Designing a minibinder against a Sphingomonas STAS/SEC14 domain protein

The target is a STAS/SEC14 domain-containing protein from Sphingomonas, or possibly one domain of it. Its binding site combines helices, strands and loops, and the starting design is a helical minibinder of 84 residues.

Target sequence: MIAPTYFIEPDAANEFLRLTLTGDWDVAISQRFAADVARTLREMIGQGARPGHLRTLIDMRRKSLLPQNAAAEFAKMVRPDSPSKRIAMLVSGAIHRLQARRMSGERHQVFGSEEAAMAWLMDPSAPPRVFDMAAASAG

Starting binder: MREKFRELFKQYKDLEESGADDEEIFEFFLKLMKAYKDLKEEDGGEEITFRELRKDFDFEDRIDFYIFLIQYDIFVLILLLMNN

This is the structural model for those sequences.
């Protein structure tokens, strides 16, 4: 069993966020992760990252599965109203085969290989989420 | 429900600024996620919910709201995959 941990690797200049999640999480590590993500996002925005242009890779290749009934409920919550440009979820091949269709959306997809995830994330044709933030982001 | 969400969002920000521990903040974050989900369902579309909530926020509240929305999306996706 892999020890539970995470790594948060921001790249504000390229408006890219890498999240690497490992092991079986309990509530405590989930709480710390949420706090660290919020702090990281504030830092990225303060450094010029634009809401609506953020690309996020969530590497979960070494994470546990969600029970099926809970997953169905949360699938309804995954919407394109987030101010993220694209979110790629990188999962094991087995999870990819199980989850790909259910988790696919306009601004989020599930991948079994990092190469495919990054190619999709970095597609220059992907439209940003439109906000009236462009002039106000400098603040 | 929109006014309730705005009230909860304000309480969430106050809780973070008060220096509450991560457990207390996370429990409130989950409550806020559910309130946002319920509001989207009531409004009949995420575009309407996003636009209408944003109208009453000043610049700093808009930034915090955008951070919440990014976290919301990331965490929903993680929760869908994390507990299977």
């Amino acid at each position: 069993m892999i020890a539970p941990t995470y790594f948060i690797e921001p790249d504000a200049a390229n408006e890219f966020l890498r999240l690497t999640l490992t092991g079986d999480w309990d509530v405590a590590i989930s709480q710390r992760f949420a706090a660290d993500v919020a702090r990281t996002l504030r830092e990225m925005i303060g450094q010029g990252a634009r809401p609506g242009h953020l690309r996020t890779l969530i590497d979960m290749r070494r994470k546990s599965l969600l029970p099926q009934n809970a997953a169905a409920e949360f699938a309804k919550m995954v919407r394109p109203d987030s101010p993220s440009k694209r979110i790629a979820m990188l999962v094991s091949g087995a999870i990819h085969r199980l989850q790909a269709r259910r988790m696919s959306g306009e601004r989020h997809q599930v991948f079994g290989s990092e190469e495919a995830a990054m190619a999709w994330l970095m597609d220059p044709s992907a439209p940003p989420r439109v906000f009236d933030m462009a002039a106000a982001s400098a603040g | 429900m929109r006014e309730k969400f705005r009230e909860l969002f304000k309480q969430y920000k106050d809780l973070e600024e008060s220096g509450a521990d991560d457990e207390e903040i996370f429990e409130f974050f989950l409550k806020l996620m559910k309130a946002y989900k319920d509001l989207k369902e009531e409004d009949g579309g995420e575009e309407i919910t996003f636009r209408e909530l944003r109208k009453d926020f000043d610049f700093e509240d808009r930034i915090d709201f955008y951070i919440f929305l990014i976290q919301y999306d990331i965490f929903v996706l993680i929760l869908l995959l994390m507990n299977n």

All structures and binding effects here come from computation, not experiment. Each mutant is compared with the parent sequence, meaning the best design so far. Substitutions are always in the binder, and target residues are marked as such.

1. What do F59->Y and L80->G do together? In the fourth helix, F59 touches target A136 and L80 rests on target F74. Prediction: the pair strengthens binding and becomes the parent sequence. Y59 moves to target M133, G80 only grazes target Q99 and M103, and binder Y66 gains target I45 and P83. Removing leucine may let the helix settle better, though neither substitution is tested alone.

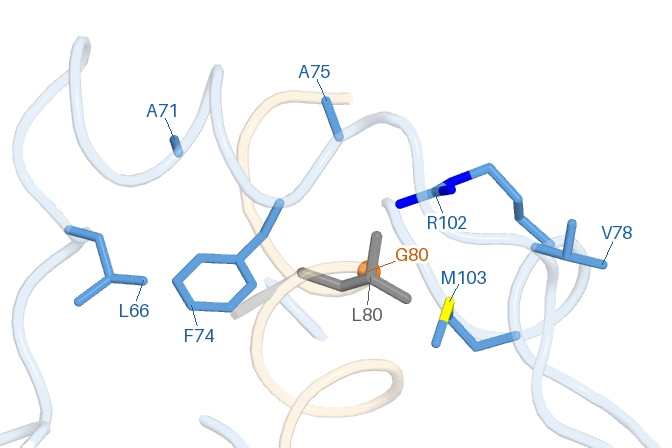
L80->G near target F74, R102 and M103, with the old side chain gray, the new one orange and target residues blue. Dashes in these pictures mark polar contacts in a single prediction; the text follows the consensus of the predictions, so the two can differ.

2. How does the binder take F50->I, F65->R, D73->S and I78->L? F50 contacts target F131, F65 has no stable partner, D73 hydrogen-bonds to target S82, and I78 meets target L21 and M60. Prediction: binding is much weaker. The binder shifts, and although L78 keeps its partners, I50 and S73 barely reach the target. Losing the aromatic ring or the hydrogen bond could be responsible.

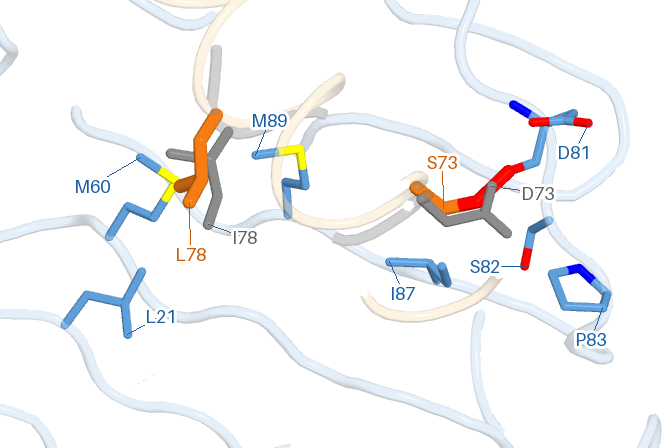
I78->L and D73->S, with target L21, M60 and S82.

3. What about R62->K with M82->F? R62 hydrogen-bonds to the backbone of target D132 and touches target M133, A135 and A136; M82 brushes target L65 and L66. Prediction: binding is essentially unchanged, and the parent sequence stays. K62 keeps only target M133, while F82 spreads across target M60, K63, S64, L65 and I95. Gain and loss may cancel.

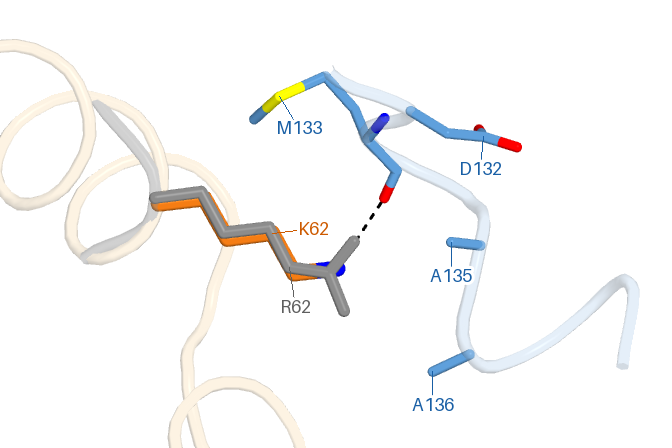
R62->K beside target D132, M133, A135 and A136.

4. Do Y72->W and D73->T suit the middle of the fourth helix? Y72 has no lasting contact here, while D73 lies against target P80 and S82. Prediction: this mutant weakens binding. W72 skims target M77, and T73 touches target P83 without the hydrogen bond to target S82. Threonine may be too short to replace aspartate.

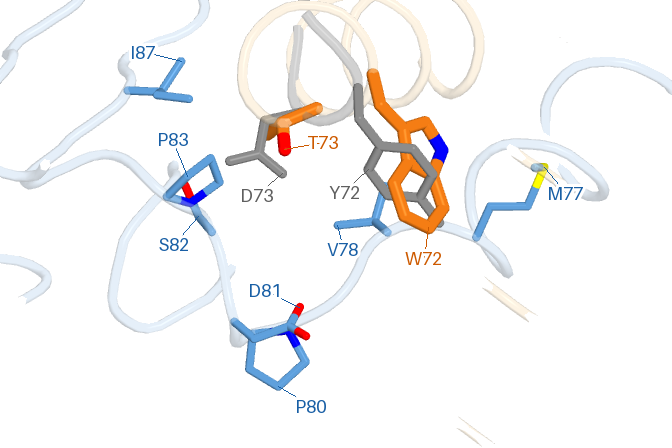
D73->T and Y72->W, with target M77, S82 and P83.

5. What follows from E46->A and D73->S? E46, in the third helix, sits near the like charge of target D81, and D73 bonds to target S82. Prediction: weaker binding. A46 removes the likely repulsion, but S73 bonds to the backbone of target D81 instead, and binder Y59 and R62 lose target M133. Giving up D73 plausibly outweighs any electrostatic relief.

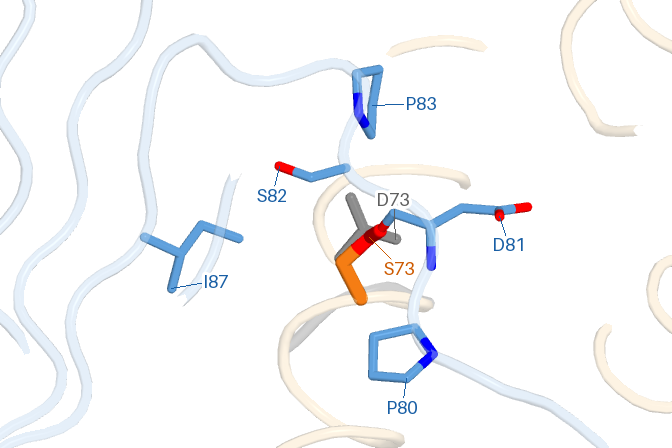
D73->S beside target P80, D81 and S82.

6. How do E23->L and Y66->S fare? E23, in the second helix, touches target Q31; Y66 covers target I45, P51, P83 and F131. Prediction: the substitutions weaken binding. L23 keeps its partner, but S66 retains only target P51, probably leaving a nonpolar patch uncovered.

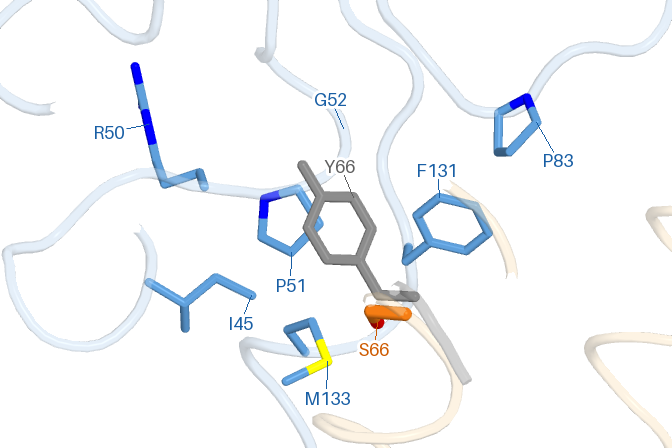
Y66->S among target I45, P51, P83 and F131.

7. What does M33->F do alone? This second-helix methionine lightly touches target F74 and M77. Prediction: binding weakens. F33 finds no stable partner, and the binder shifts, trading contacts elsewhere. A rigid ring may fit less easily here than a flexible chain.

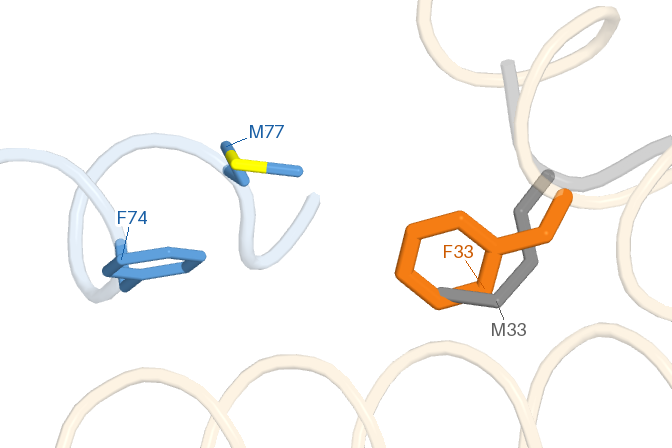
M33->F near target F74 and M77.

8. What happens with F50->Y and L79->Y? F50 lies on target F131, and L79 on target F74. Prediction: binding strengthens, and both tyrosines enter the parent sequence. Y50 keeps its partner, while Y79 holds target F74 and adds target L66. That wider nonpolar coverage is a plausible cause, although Y50 could contribute.

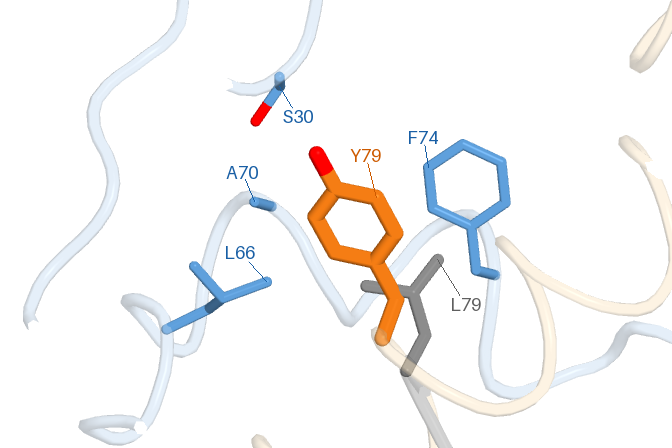
L79->Y with target L66, A70 and F74.

9. What is the effect of F26->L, I67->L, D73->N and L81->I? F26 contacts target S30, Q31 and A34; I67 contacts target A38, L41, R42 and I45. D73 bonds to target S82, and L81 nestles among target M60, M89, Q99, M103 and V110. Prediction: binding weakens sharply. L26 keeps only target Q31, L67 only target I45, N73 loses the hydrogen bond, and I81 touches just target M60 and L66. Even conservative substitutions seem to spoil the fit, though the blame cannot be divided.

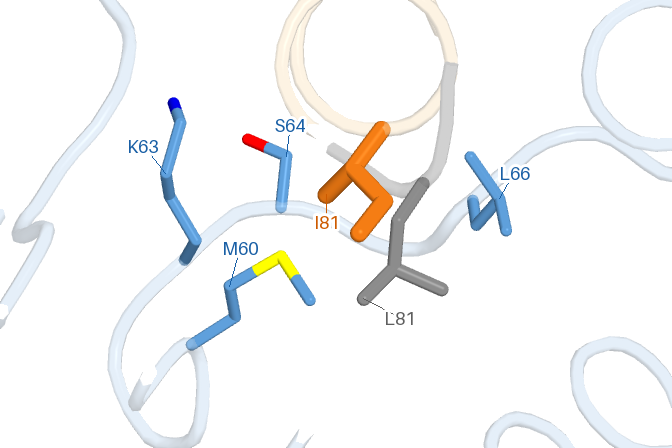
L81->I near target M60 and L66, with the old binder laid onto the new pose.

10. How do the larger side chains of Y66->W and V76->L behave? Y66 touches target I45, P51 and P83 and hydrogen-bonds to the backbone of target G52; V76 meets target M77 and R79. Prediction: they weaken binding. W66 reaches target F131 and M133 but loses target I45 and the hydrogen bond, while L76 trades target R79 for V78. Tyrosine's shape and hydroxyl may matter more than bulk.

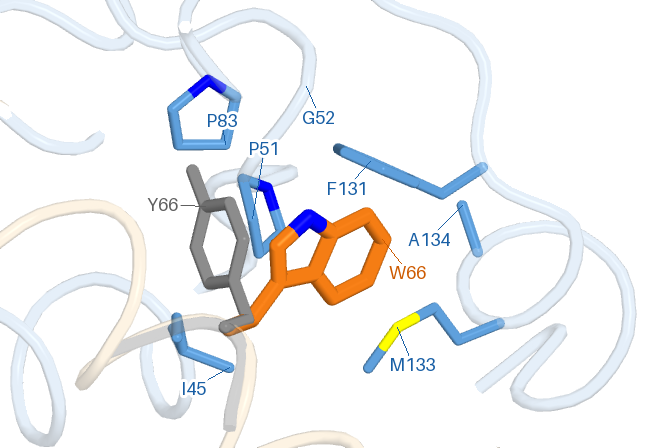
Y66->W among target I45, P51, G52 and F131.

11. What does I67->K do? The isoleucine sits against target A38, L41, R42 and I45. Prediction: binding is far weaker. No reliable pose emerges, so the new contacts are unknown. A positive charge on a largely nonpolar patch, beside target R42, is probably unfavorable.

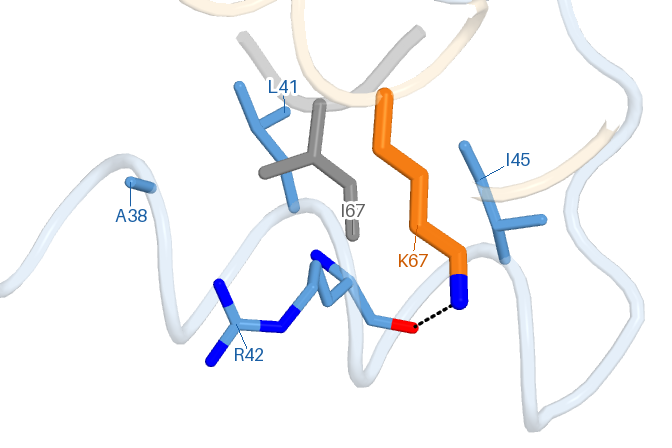
I67->K with target A38, L41, R42 and I45.

12. What if Y66->S is paired with Y72->W? Y66 spans target I45, P51, G52 and P83, and Y72 now touches target M77. Prediction: the combination greatly weakens binding. S66 again keeps only target P51, W72 moves to target R79, and the binder's second helix loses contacts. Both substitutions appeared in earlier mutants predicted to bind more weakly, so either could contribute.

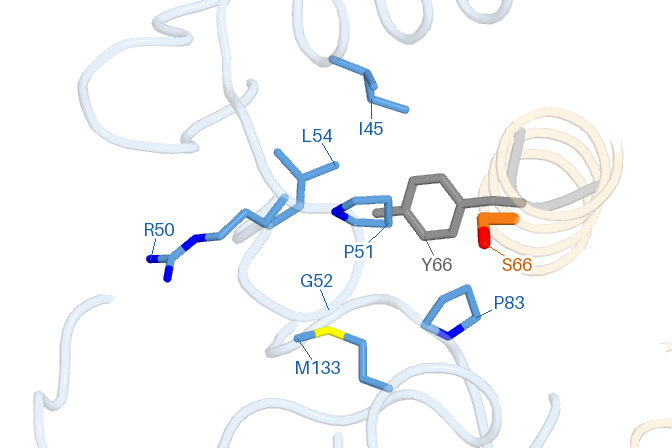
Y66->S near target I45, P51, G52 and P83.

13. Where do E23->H and Y59->F lead? E23 touches target Q31, while Y59 has no consistent contact at this stage. Prediction: to weaker binding. H23 adds a hydrogen bond to target Q31, and F59 grazes target S137. These contacts do not explain the loss.

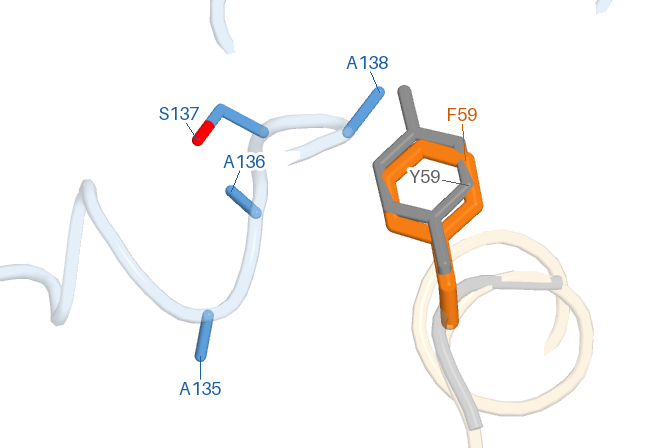
Y59->F near target A136 and S137.

14. What comes of F26->D, D64->S, F75->Y and N84->Q? F26 lies along target S30, Q31 and A34, and D64 forms a salt bridge with target R42. F75 contacts target F33 and A34, while the terminal N84 brushes target Q99 and M103. Prediction: a large drop in binding strength. D26 keeps only target Q31, S64 offers target R42 just a hydrogen bond, Y75 leaves its partners, and Q84 touches target Q99. Nonpolar packing and charge pairing probably both suffer.

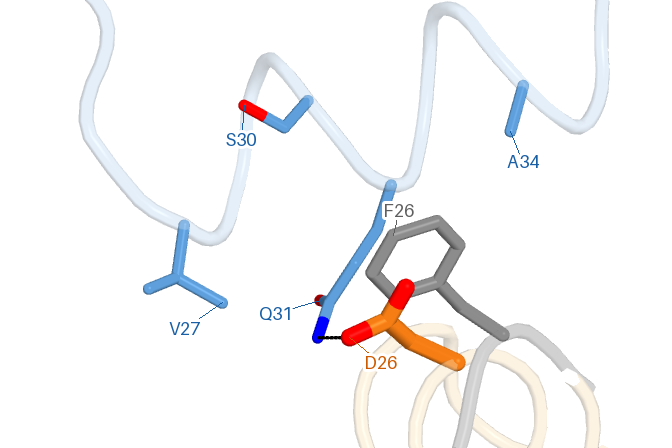
F26->D beside target S30, Q31 and A34.

15. Does I70->V, the removal of one methyl group, matter? I70 contacts target L41, L54, P83 and S84. Prediction: it strengthens binding, and this mutant becomes the parent sequence. V70 keeps target L41 and P83, and binder I63 regains target M133. The smaller side chain may ease crowding.

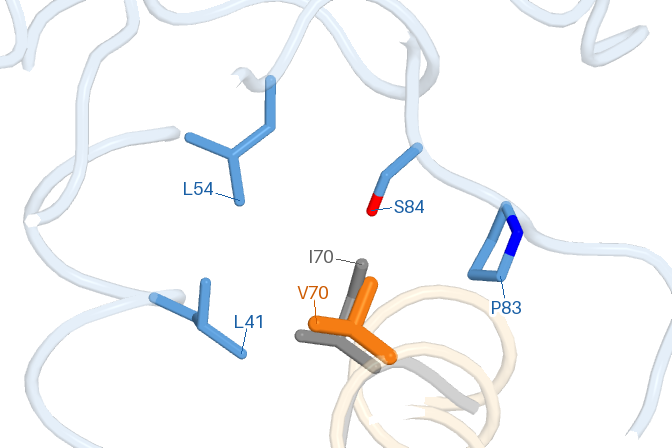
I70->V among target L41, L54, P83 and S84.

16. What does N84->L do at the binder's tip? The asparagine has no steady partner in this parent sequence. Prediction: the leucine weakens binding. It only skims target W25 and L66, while binder M82 gains target M60. The cause is unclear, though leucine may be left too exposed.

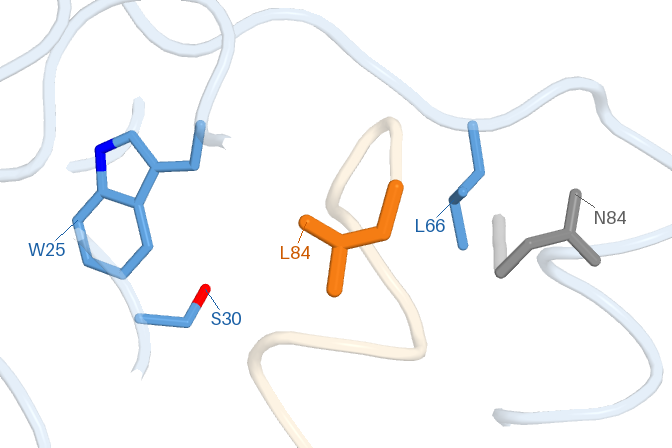
N84->L near target W25 and L66, with the old binder laid onto the new pose.

17. How do E46->A, I48->K, R62->K and Q71->L combine? E46 contacts target P80 and the like-charged D81, and I48 has no regular partner. R62 hydrogen-bonds to the backbones of target D132 and A134, and Q71 to that of target A34. Prediction: binding strengthens, and all four are kept. A46 still touches target D81, K48 stays clear of the target, K62 preserves the hydrogen bonds, and L71 lies on target A34 and V37. Less repulsion and more nonpolar packing may help, but no substitution is isolated, and E46->A was also part of mutant 5.

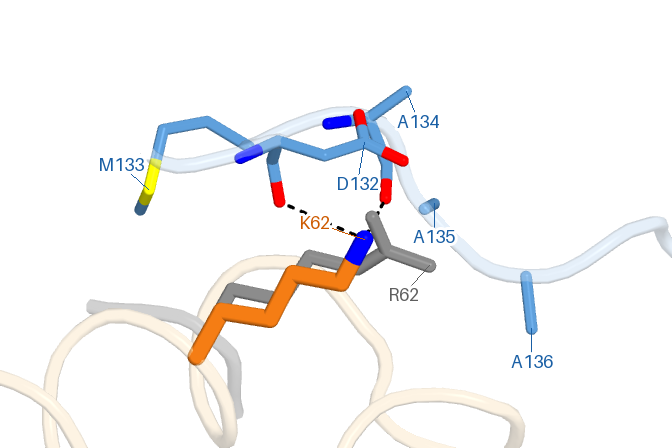
R62->K beside target D132, M133 and A134.

Mutant 17 is the best design overall, with a confidently modelled interface and much stronger predicted binding than the start. It carries E46->A, I48->K, F50->Y, F59->Y, R62->K, I70->V, Q71->L, L79->Y and L80->G.

Final binder: MREKFRELFKQYKDLEESGADDEEIFEFFLKLMKAYKDLKEEDGGAEKTYRELRKDFDYEDKIDFYIFLVLYDIFVLIYGLMNN

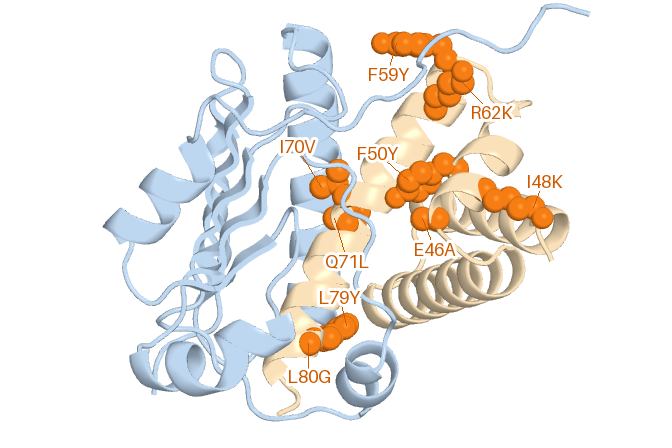
The final complex, with the target pale blue, the binder pale orange and side chains that differ from the start as orange spheres.

For this target, the predictions favor a largely nonpolar fourth helix with carefully sized side chains. On the binder, that means isoleucine at 67 against target A38 and L41, valine at 70 against target L41 and P83, and leucine at 81 among target M60, M89 and M103. Aromatics suit binder positions 26, 66, 75 and 79, and the favored designs also carry leucine at 71 and glycine at 80. They retain polar anchors too: binder D64 with target R42, binder D73 with target S82, and a basic residue at binder position 62 reaching the target backbone.

The clearest predicted penalties, from single substitutions, are lysine at binder position 67, phenylalanine at 33 and leucine at 84. Replacing binder F26, Y66 or D73 also looks best avoided, although that evidence comes only from combined substitutions.